Tuning a minibinder against an HTH araC/xylS-type domain-containing protein

The target is an HTH araC/xylS-type domain-containing protein, or possibly one domain of it: MSRLFSGETGLSVRRWRRQMHVVVALPMLAGGKTVQAIADELGYDSAGAFVTMFRKTVGAPPKRFLAERSTRLRGPSLSAGNPSGTAR

The starting design is a minibinder of 93 residues: ENLYISLPFNYPYSEDEVLAFIENFRRIMRRIERSDPEYRVSQRVYRSEDGSYKIRLYVIGFRLDVVFKPNSEGLYTIDVVLENISEEEYLAQ

Folding the sequences together gives this model.
């Protein structure tokens, strides 16, 4: 008989669900679905509720989380613009 | 632009929790696929000799691997990797 999934400790169930929702959300976010659409799909009351859950789970809101993990080096170099000294 | 996400969750799970995670994840992804025809999903689940489980999922230009590795106490941690794939690779799945 398998153990019931921590039904007597609500904190464990809530963490489990948040982590699963983050994992489900990652390909949707990367694919360009809006935060509102993802929140609706996962059953959150609002985009804000989803963002709060996401930040609590991984430490950053969704847009920043993805931006921090887009590869690479910025400035792959050769933009068509001025190669030297983009002072920005 | 290339995207690479690697995300370890430190909270350890029992094997029953891992199996429930896998079943619920697959159910949610199938539901999303039914509601959005452009969001085609191919999922495979593997069990390795070291006792780990892996979900490999192909979705709209990305591959997602969710790996559940047992520790010495028989509890599992989750490591998630998401990265780009070519459209050709996606459609071949």
């Amino acid at each position: 008989m398998s153990r019931l999934f921590s039904g007597e400790t609500g904190l464990s169930v809530r963490r489990w669900r948040r982590q699963m929702h983050v994992v489900v959300a990652l390909p949707m976010l990367a694919g360009g679905k809006t935060v509102q659409a993802i929140a609706d799909e996962l059953g959150y009351d609002s985009a804000g509720a989803f963002v709060t859950m996401f930040r609590k789970t991984v430490g950053a809101p969704p847009k920043r989380f993805l931006a921090e993990r887009s590869t690479r080096l910025r400035g792959p170099s050769l933009s068509a613009g001025n190669p030297s000294g983009t002072a920005r | 632009e290339n995207l690479y996400i690697s995300l370890p969750f430190n909270y350890p799970y029992s094997e029953d929790e891992v199996l429930a995670f896998i079943e619920n994840f697959r159910r949610i992804m199938r539901r999303i696929e039914r509601s959005d025809p452009e969001y085609r999903v191919s999922q495979r689940v593997y069990r390795s000799e070291d006792g780990s489980y892996k979900i490999r999922l192909y979705v709209i230009g990305f591959r997602l691997d969710v790996v559940f590795k047992p520790n010495s106490e028989g509890l599992y941690t989750i490591d998630v990797v998401l990265e780009n794939i070519s459209e050709e690779e996606y459609l071949a799945q």

The site is mostly helical. The binder's first helix lies along target W16, M20, V23 and V24, while its later strands cover target L26, P27 and A30. Its first strand runs past target V58 and F65, and binder N2 and Y4 form backbone hydrogen bonds with target T71 and R69, which we will call the backbone pairing.

All structures and binding effects here are computed by a model, not measured. Each mutant is built on and compared with the reference, meaning the best design so far.

The first mutant is I5W, and here the substitution is predicted to lower binding. In the first strand, isoleucine rests against target L26, F65 and R69. Tryptophan keeps F65 and R69 but loses L26, and the backbone pairing disappears. The bulky ring may keep the strand from seating properly.

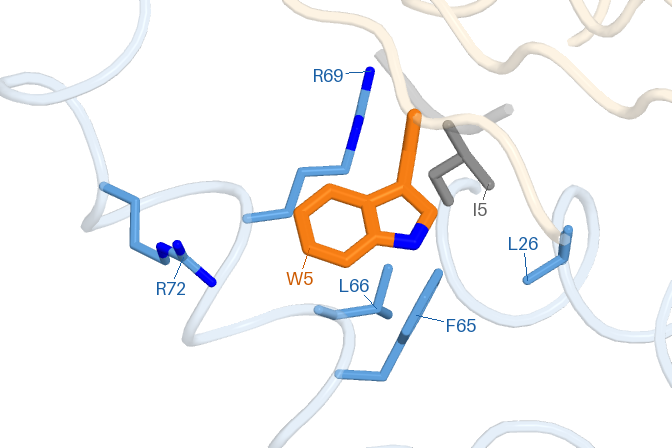
I5W, with the old side chain in gray, the new one in orange, and target L26, F65, L66, R69 and R72 in blue. The close-ups each come from a single predicted structure, whose polar contacts are dashed; the text goes by what most predictions agree on, which may be fewer bonds.

Scoring L82Y suggests poorer predicted binding. Leucine in the fifth strand sits against target L26 and P27, whereas tyrosine meets target A30 instead, and the backbone pairing is lost. This nonpolar spot probably has too little room for a long aromatic side chain.

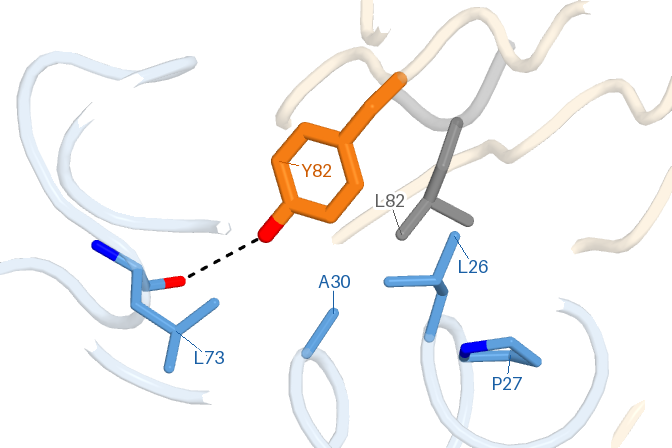
L82Y beside target L26, P27, A30 and L73.

Against the reference, D16E is predicted to leave binding about the same. Neither acid makes lasting contact with the target from this helix position, so the extra methylene has little to act on. The substitution is not kept.

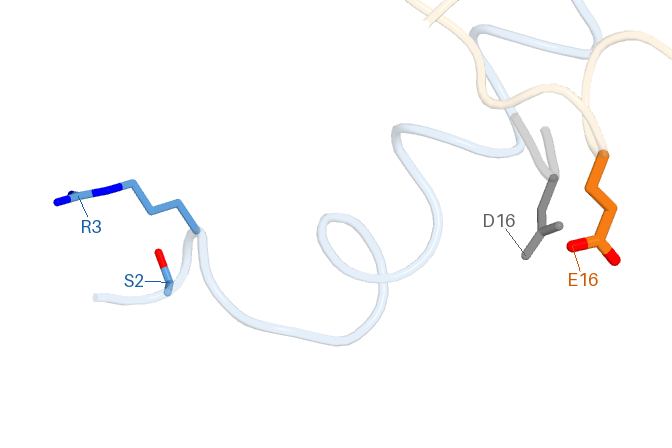
D16E with target S2 and R3.

Here I5L, Y13W and F25L together lower the computed binding. Binder position 5 loses target L26, loop position 13 still touches target W16 and Q19 but gives up its hydrogen bond to Q19, and helix position 25 loses target V24. The backbone pairing also goes. Any of these losses could contribute.

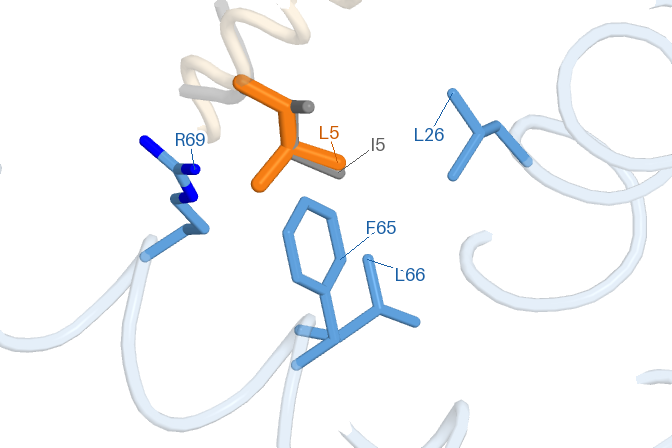
I5L among target L26, F65, L66 and R69.

Scoring Y13N suggests much poorer modelled binding. The loop tyrosine leans on target W16 and hydrogen bonds to target Q19. Asparagine holds neither, and the distant backbone pairing is lost too. Although it can form hydrogen bonds, it seems to lack the reach and ring surface needed here.

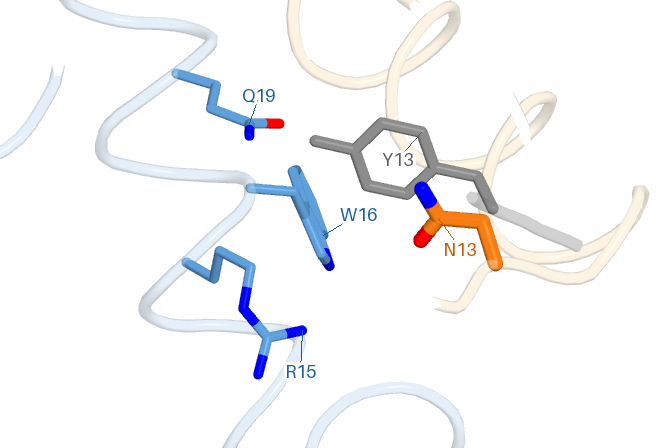
Y13N near target R15, W16 and Q19.

Against the reference, D16L, F21H and L82D are predicted to make a far poorer binder. Binder position 16 stays out of contact, histidine loses the phenylalanine's hold on target W16, M20 and V23, and aspartate leaves target L26 and P27. The binder adopts a different pose, in which D82 grazes target S12. Putting polar groups into nonpolar patches is a likely cause.

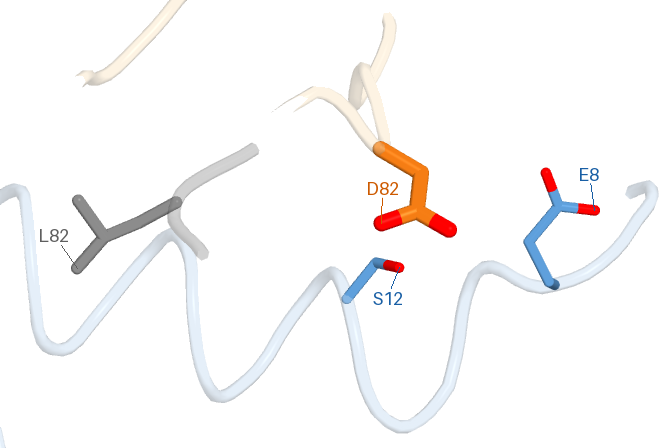
L82D with target E8 and S12, the old binder overlaid on the new pose.

Here Y39F is predicted to raise binding. The loop tyrosine contacts target M28 and K33 and hydrogen bonds to the M28 backbone. Phenylalanine gives up that bond, keeps the other contacts and adds target P27, while binder I5 gains target L66. Without its hydroxyl, the ring may settle more closely on nonpolar surface. A hydrogen bond need not be a net gain, since its partners must first shed water. This mutant becomes the reference.

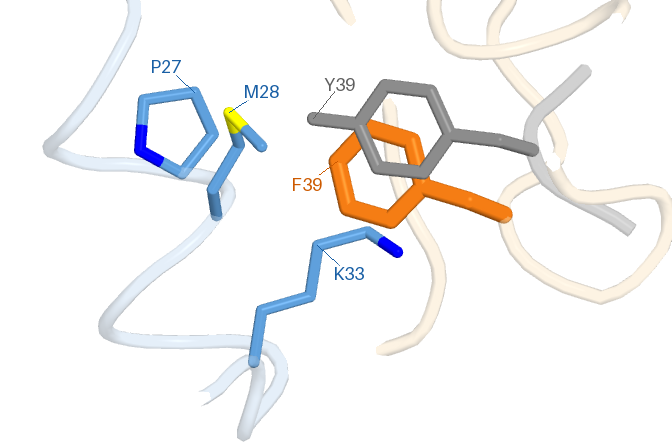
Y39F beside target P27, M28 and K33.

Scoring L7V, E17V and N24G suggests a large drop in predicted binding. The shorter V7 in the binder's first strand keeps target F65 but loses V58. In the helix, V17 touches target F5 and W16 without the former backbone hydrogen bond, and G24 only brushes target M20, where asparagine lay against W16 and M20. Glycine may also loosen the helix, though the effects cannot be separated.

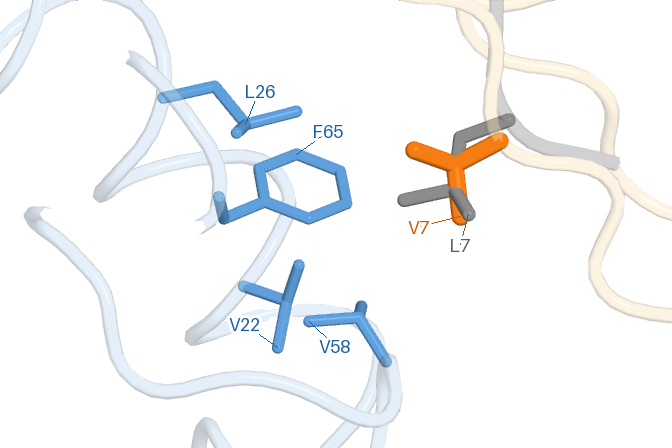
L7V with target V22, L26, V58 and F65.

Against the reference, E1D, S6E and P8R are predicted to give a better binder. The binder's first residue trades a hydrogen bond to target S70 for contact with target R72, and binder M29 gains target P27. Strand positions 6 and 8 have no stable target partner before or after. An acid near arginine may help, but the contacts do not settle which substitution matters. All three join Y39F in the reference.

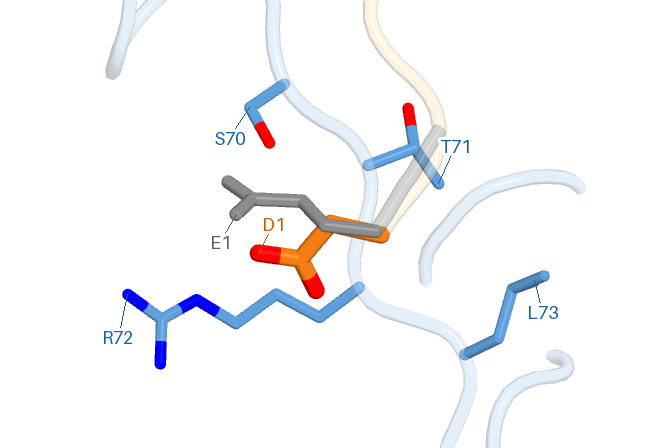
E1D alongside target S70, T71, R72 and L73.

Here F21H, F39T and L64I sharply lower the expected binding. Histidine retains target W16 but loses Q19, M20 and V23, and threonine lets go of target P27, M28 and K33. In the fourth strand, I64 keeps target P27 and adds V23. The backbone pairing is lost. Removing two hydrophobic rings plausibly outweighs any gain.

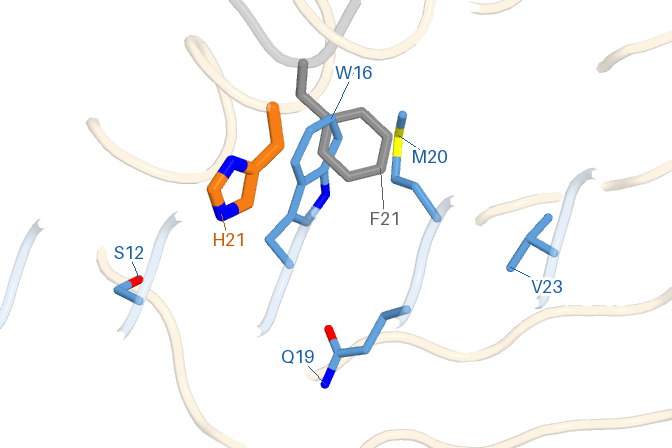
F21H among target S12, W16, Q19, M20 and V23.

Scoring S35R suggests essentially unchanged predicted binding. Serine at the end of the helix hardly reaches target E41, while arginine forms a salt bridge with it. Meanwhile, binder M29 loses target V24 and P27. The changes may cancel, or the bridge may be worth little in water. The reference keeps serine.

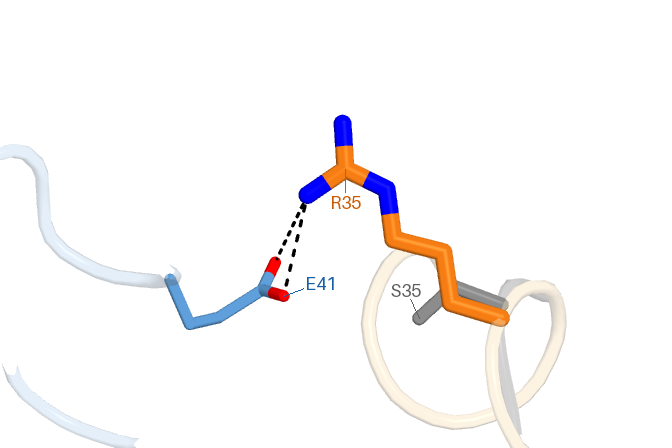
S35R and target E41.

Against the reference, D16E, V18A and E49S are predicted to make a comparable binder. Position 16 loses only a glancing contact with target L4, and binder positions 18, in the helix, and 49, in a loop, remain off the interface. That fits the lack of effect, and none is carried forward.

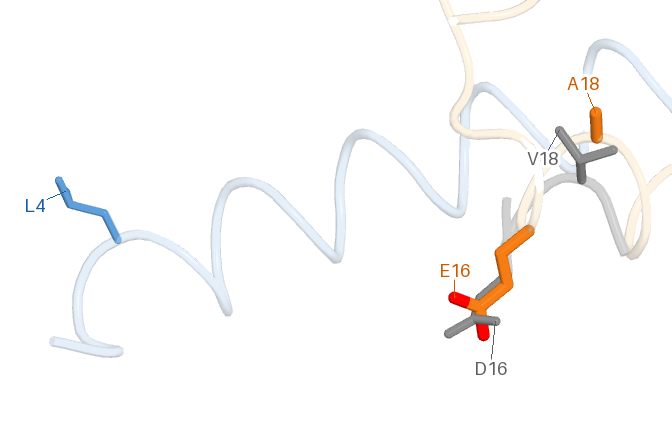
D16E and V18A with target L4.

Here the helix substitutions A20E, F21T and N24M greatly lower the modelled binding. Binder E20 rests on target W16 and gains a salt bridge to target R17. However, T21 and M24 each keep only target M20, so both lose W16, and position 21 also loses target Q19 and V23. The new charge pair apparently cannot make up for the lost packing.

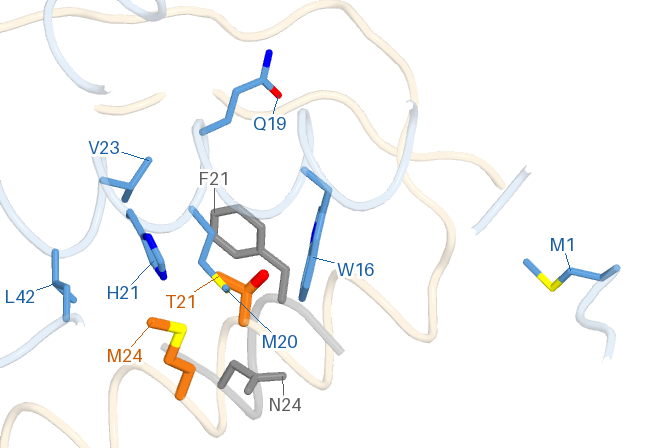
F21T and N24M with target residues including W16, Q19, M20 and V23.

Scoring L3E suggests weaker predicted binding. Leucine at the start of the first strand lies against target L66, R69 and S70, and glutamate holds none of them. The pose shifts and the backbone pairing breaks, although binder E6 finds a salt bridge with target R69. The leucine may be pinning this end of the strand in place.

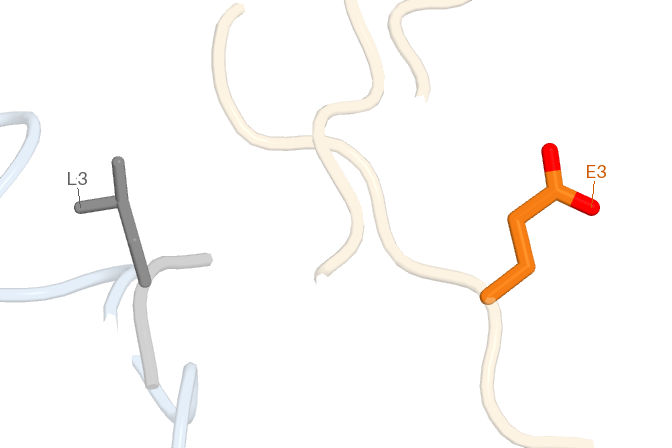
L3E, with the old binder overlaid on the new pose and no target residue near enough to draw.

Against the reference, L7P, F21W and L64F are predicted to leave a much poorer binder. Proline loses target V58 and F65, tryptophan keeps target W16, M20 and V23 but not Q19, and F64 adds target L26 to P27. The pose shifts and the backbone pairing goes. Proline suits strands poorly, making it a natural suspect, but the larger rings could also crowd the interface.

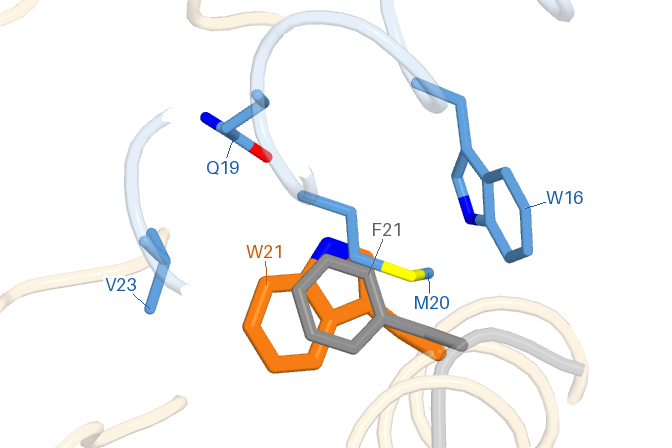
F21W beside target W16, Q19, M20 and V23.

Here E17I, N24W and V59K lower the computed binding. Isoleucine contacts target L4, F5 and W16 but lacks the backbone hydrogen bond to W16. Tryptophan keeps target M20 and exchanges W16 for H21 and V24, while nearby binder I28 loses target M20 and L42. In the third strand, lysine meets target G31 where valine covered P27. The new contacts may come at the expense of better ones.

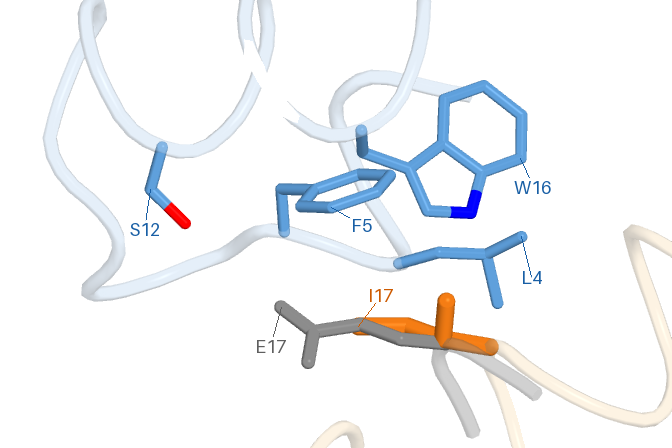
E17I near target L4, F5, S12 and W16.

Scoring F21V, F39Y and L57F suggests poorer modelled binding. Valine keeps only target W16, the restored tyrosine loses target P27, and F57 in the third strand loses the leucine's contact with P27 as well. The backbone pairing is absent. This agrees with the earlier preference for F39, without testing it alone.

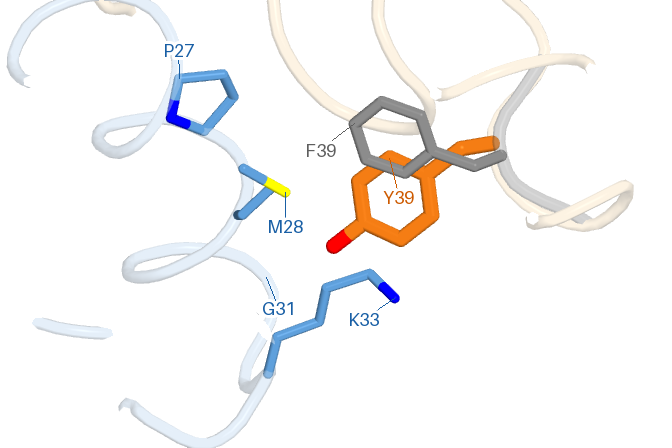
F39Y with target P27, M28, G31 and K33, the old binder overlaid on the new pose.

Against the reference, Y11F is predicted to leave binding much as it is. Either ring lies against target R15 from this loop, so the hydroxyl appears dispensable. The reference retains tyrosine.

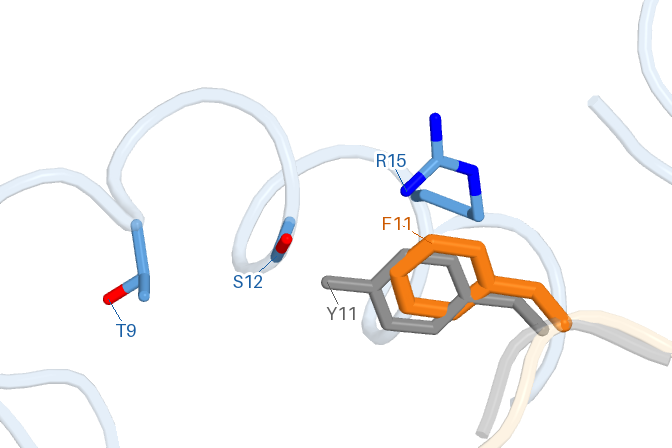
Y11F with target T9, S12 and R15.

Here I5V, E17W and D36W keep predicted binding steady. Valine loses target L26 and L66, but the backbone pairing survives. Binder W17 exchanges target F5 for V13 and W16 and keeps its backbone hydrogen bond. In a loop, W36 gives up the salt bridge to target K33 and spreads over target M28, K33, A37 and E41. Gains and losses may balance, and the mutant is not kept.

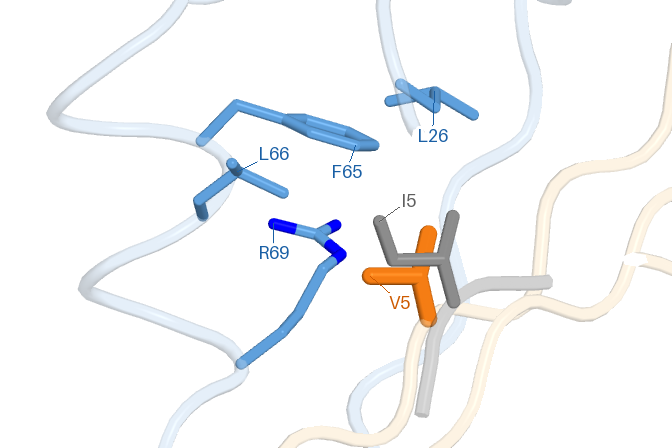
I5V among target L26, F65, L66 and R69.

The best design overall carries E1D, S6E, P8R and Y39F: DNLYIELRFNYPYSEDEVLAFIENFRRIMRRIERSDPEFRVSQRVYRSEDGSYKIRLYVIGFRLDVVFKPNSEGLYTIDVVLENISEEEYLAQ

It is predicted to bind far better than the starting design, and its interface is modelled with confidence.

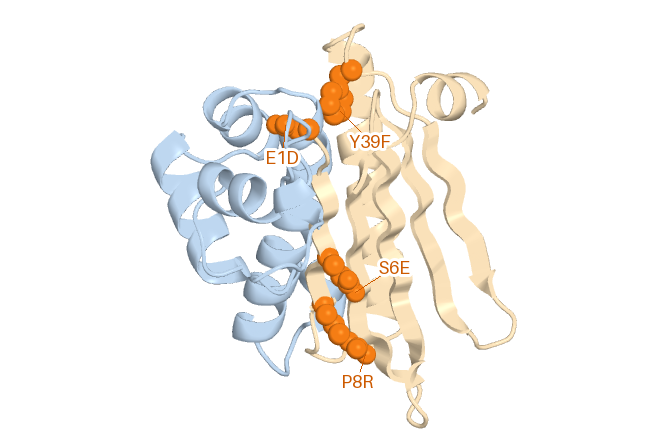
The final complex, with the target in pale blue, the binder in pale orange and the side chains changed from the start as orange spheres.

The predictions favor a largely nonpolar binder face along the target helix from W16 to A30. Binder Y13 supplies a ring against target W16 and a hydrogen bond to Q19, and replacing it with asparagine is very costly. Binder F21 covers target W16, Q19, M20 and V23, and every mutant replacing it fares worse, though always with other substitutions present. Around target L26, P27 and M28, the predictions prefer leucine to tyrosine at binder position 82, and phenylalanine to tyrosine at 39.

They also favor a first strand that keeps its backbone pairing with target R69 and T71, supported by nonpolar L3, I5 and probably L7. At binder position 5, the pairing is seen with the beta-branched isoleucine and valine but not in the mutants bearing leucine or tryptophan. Binder D1, E6 and R8 are favored as a group, while positions 11, 16 and 35 tolerate the single substitutions tried. The changes to avoid appear to be charged or polar groups at the nonpolar contacts, large rings at 5 or 82 and, less certainly, proline in the strand or glycine in the helix. An added salt bridge should not be expected to replace lost hydrophobic contact.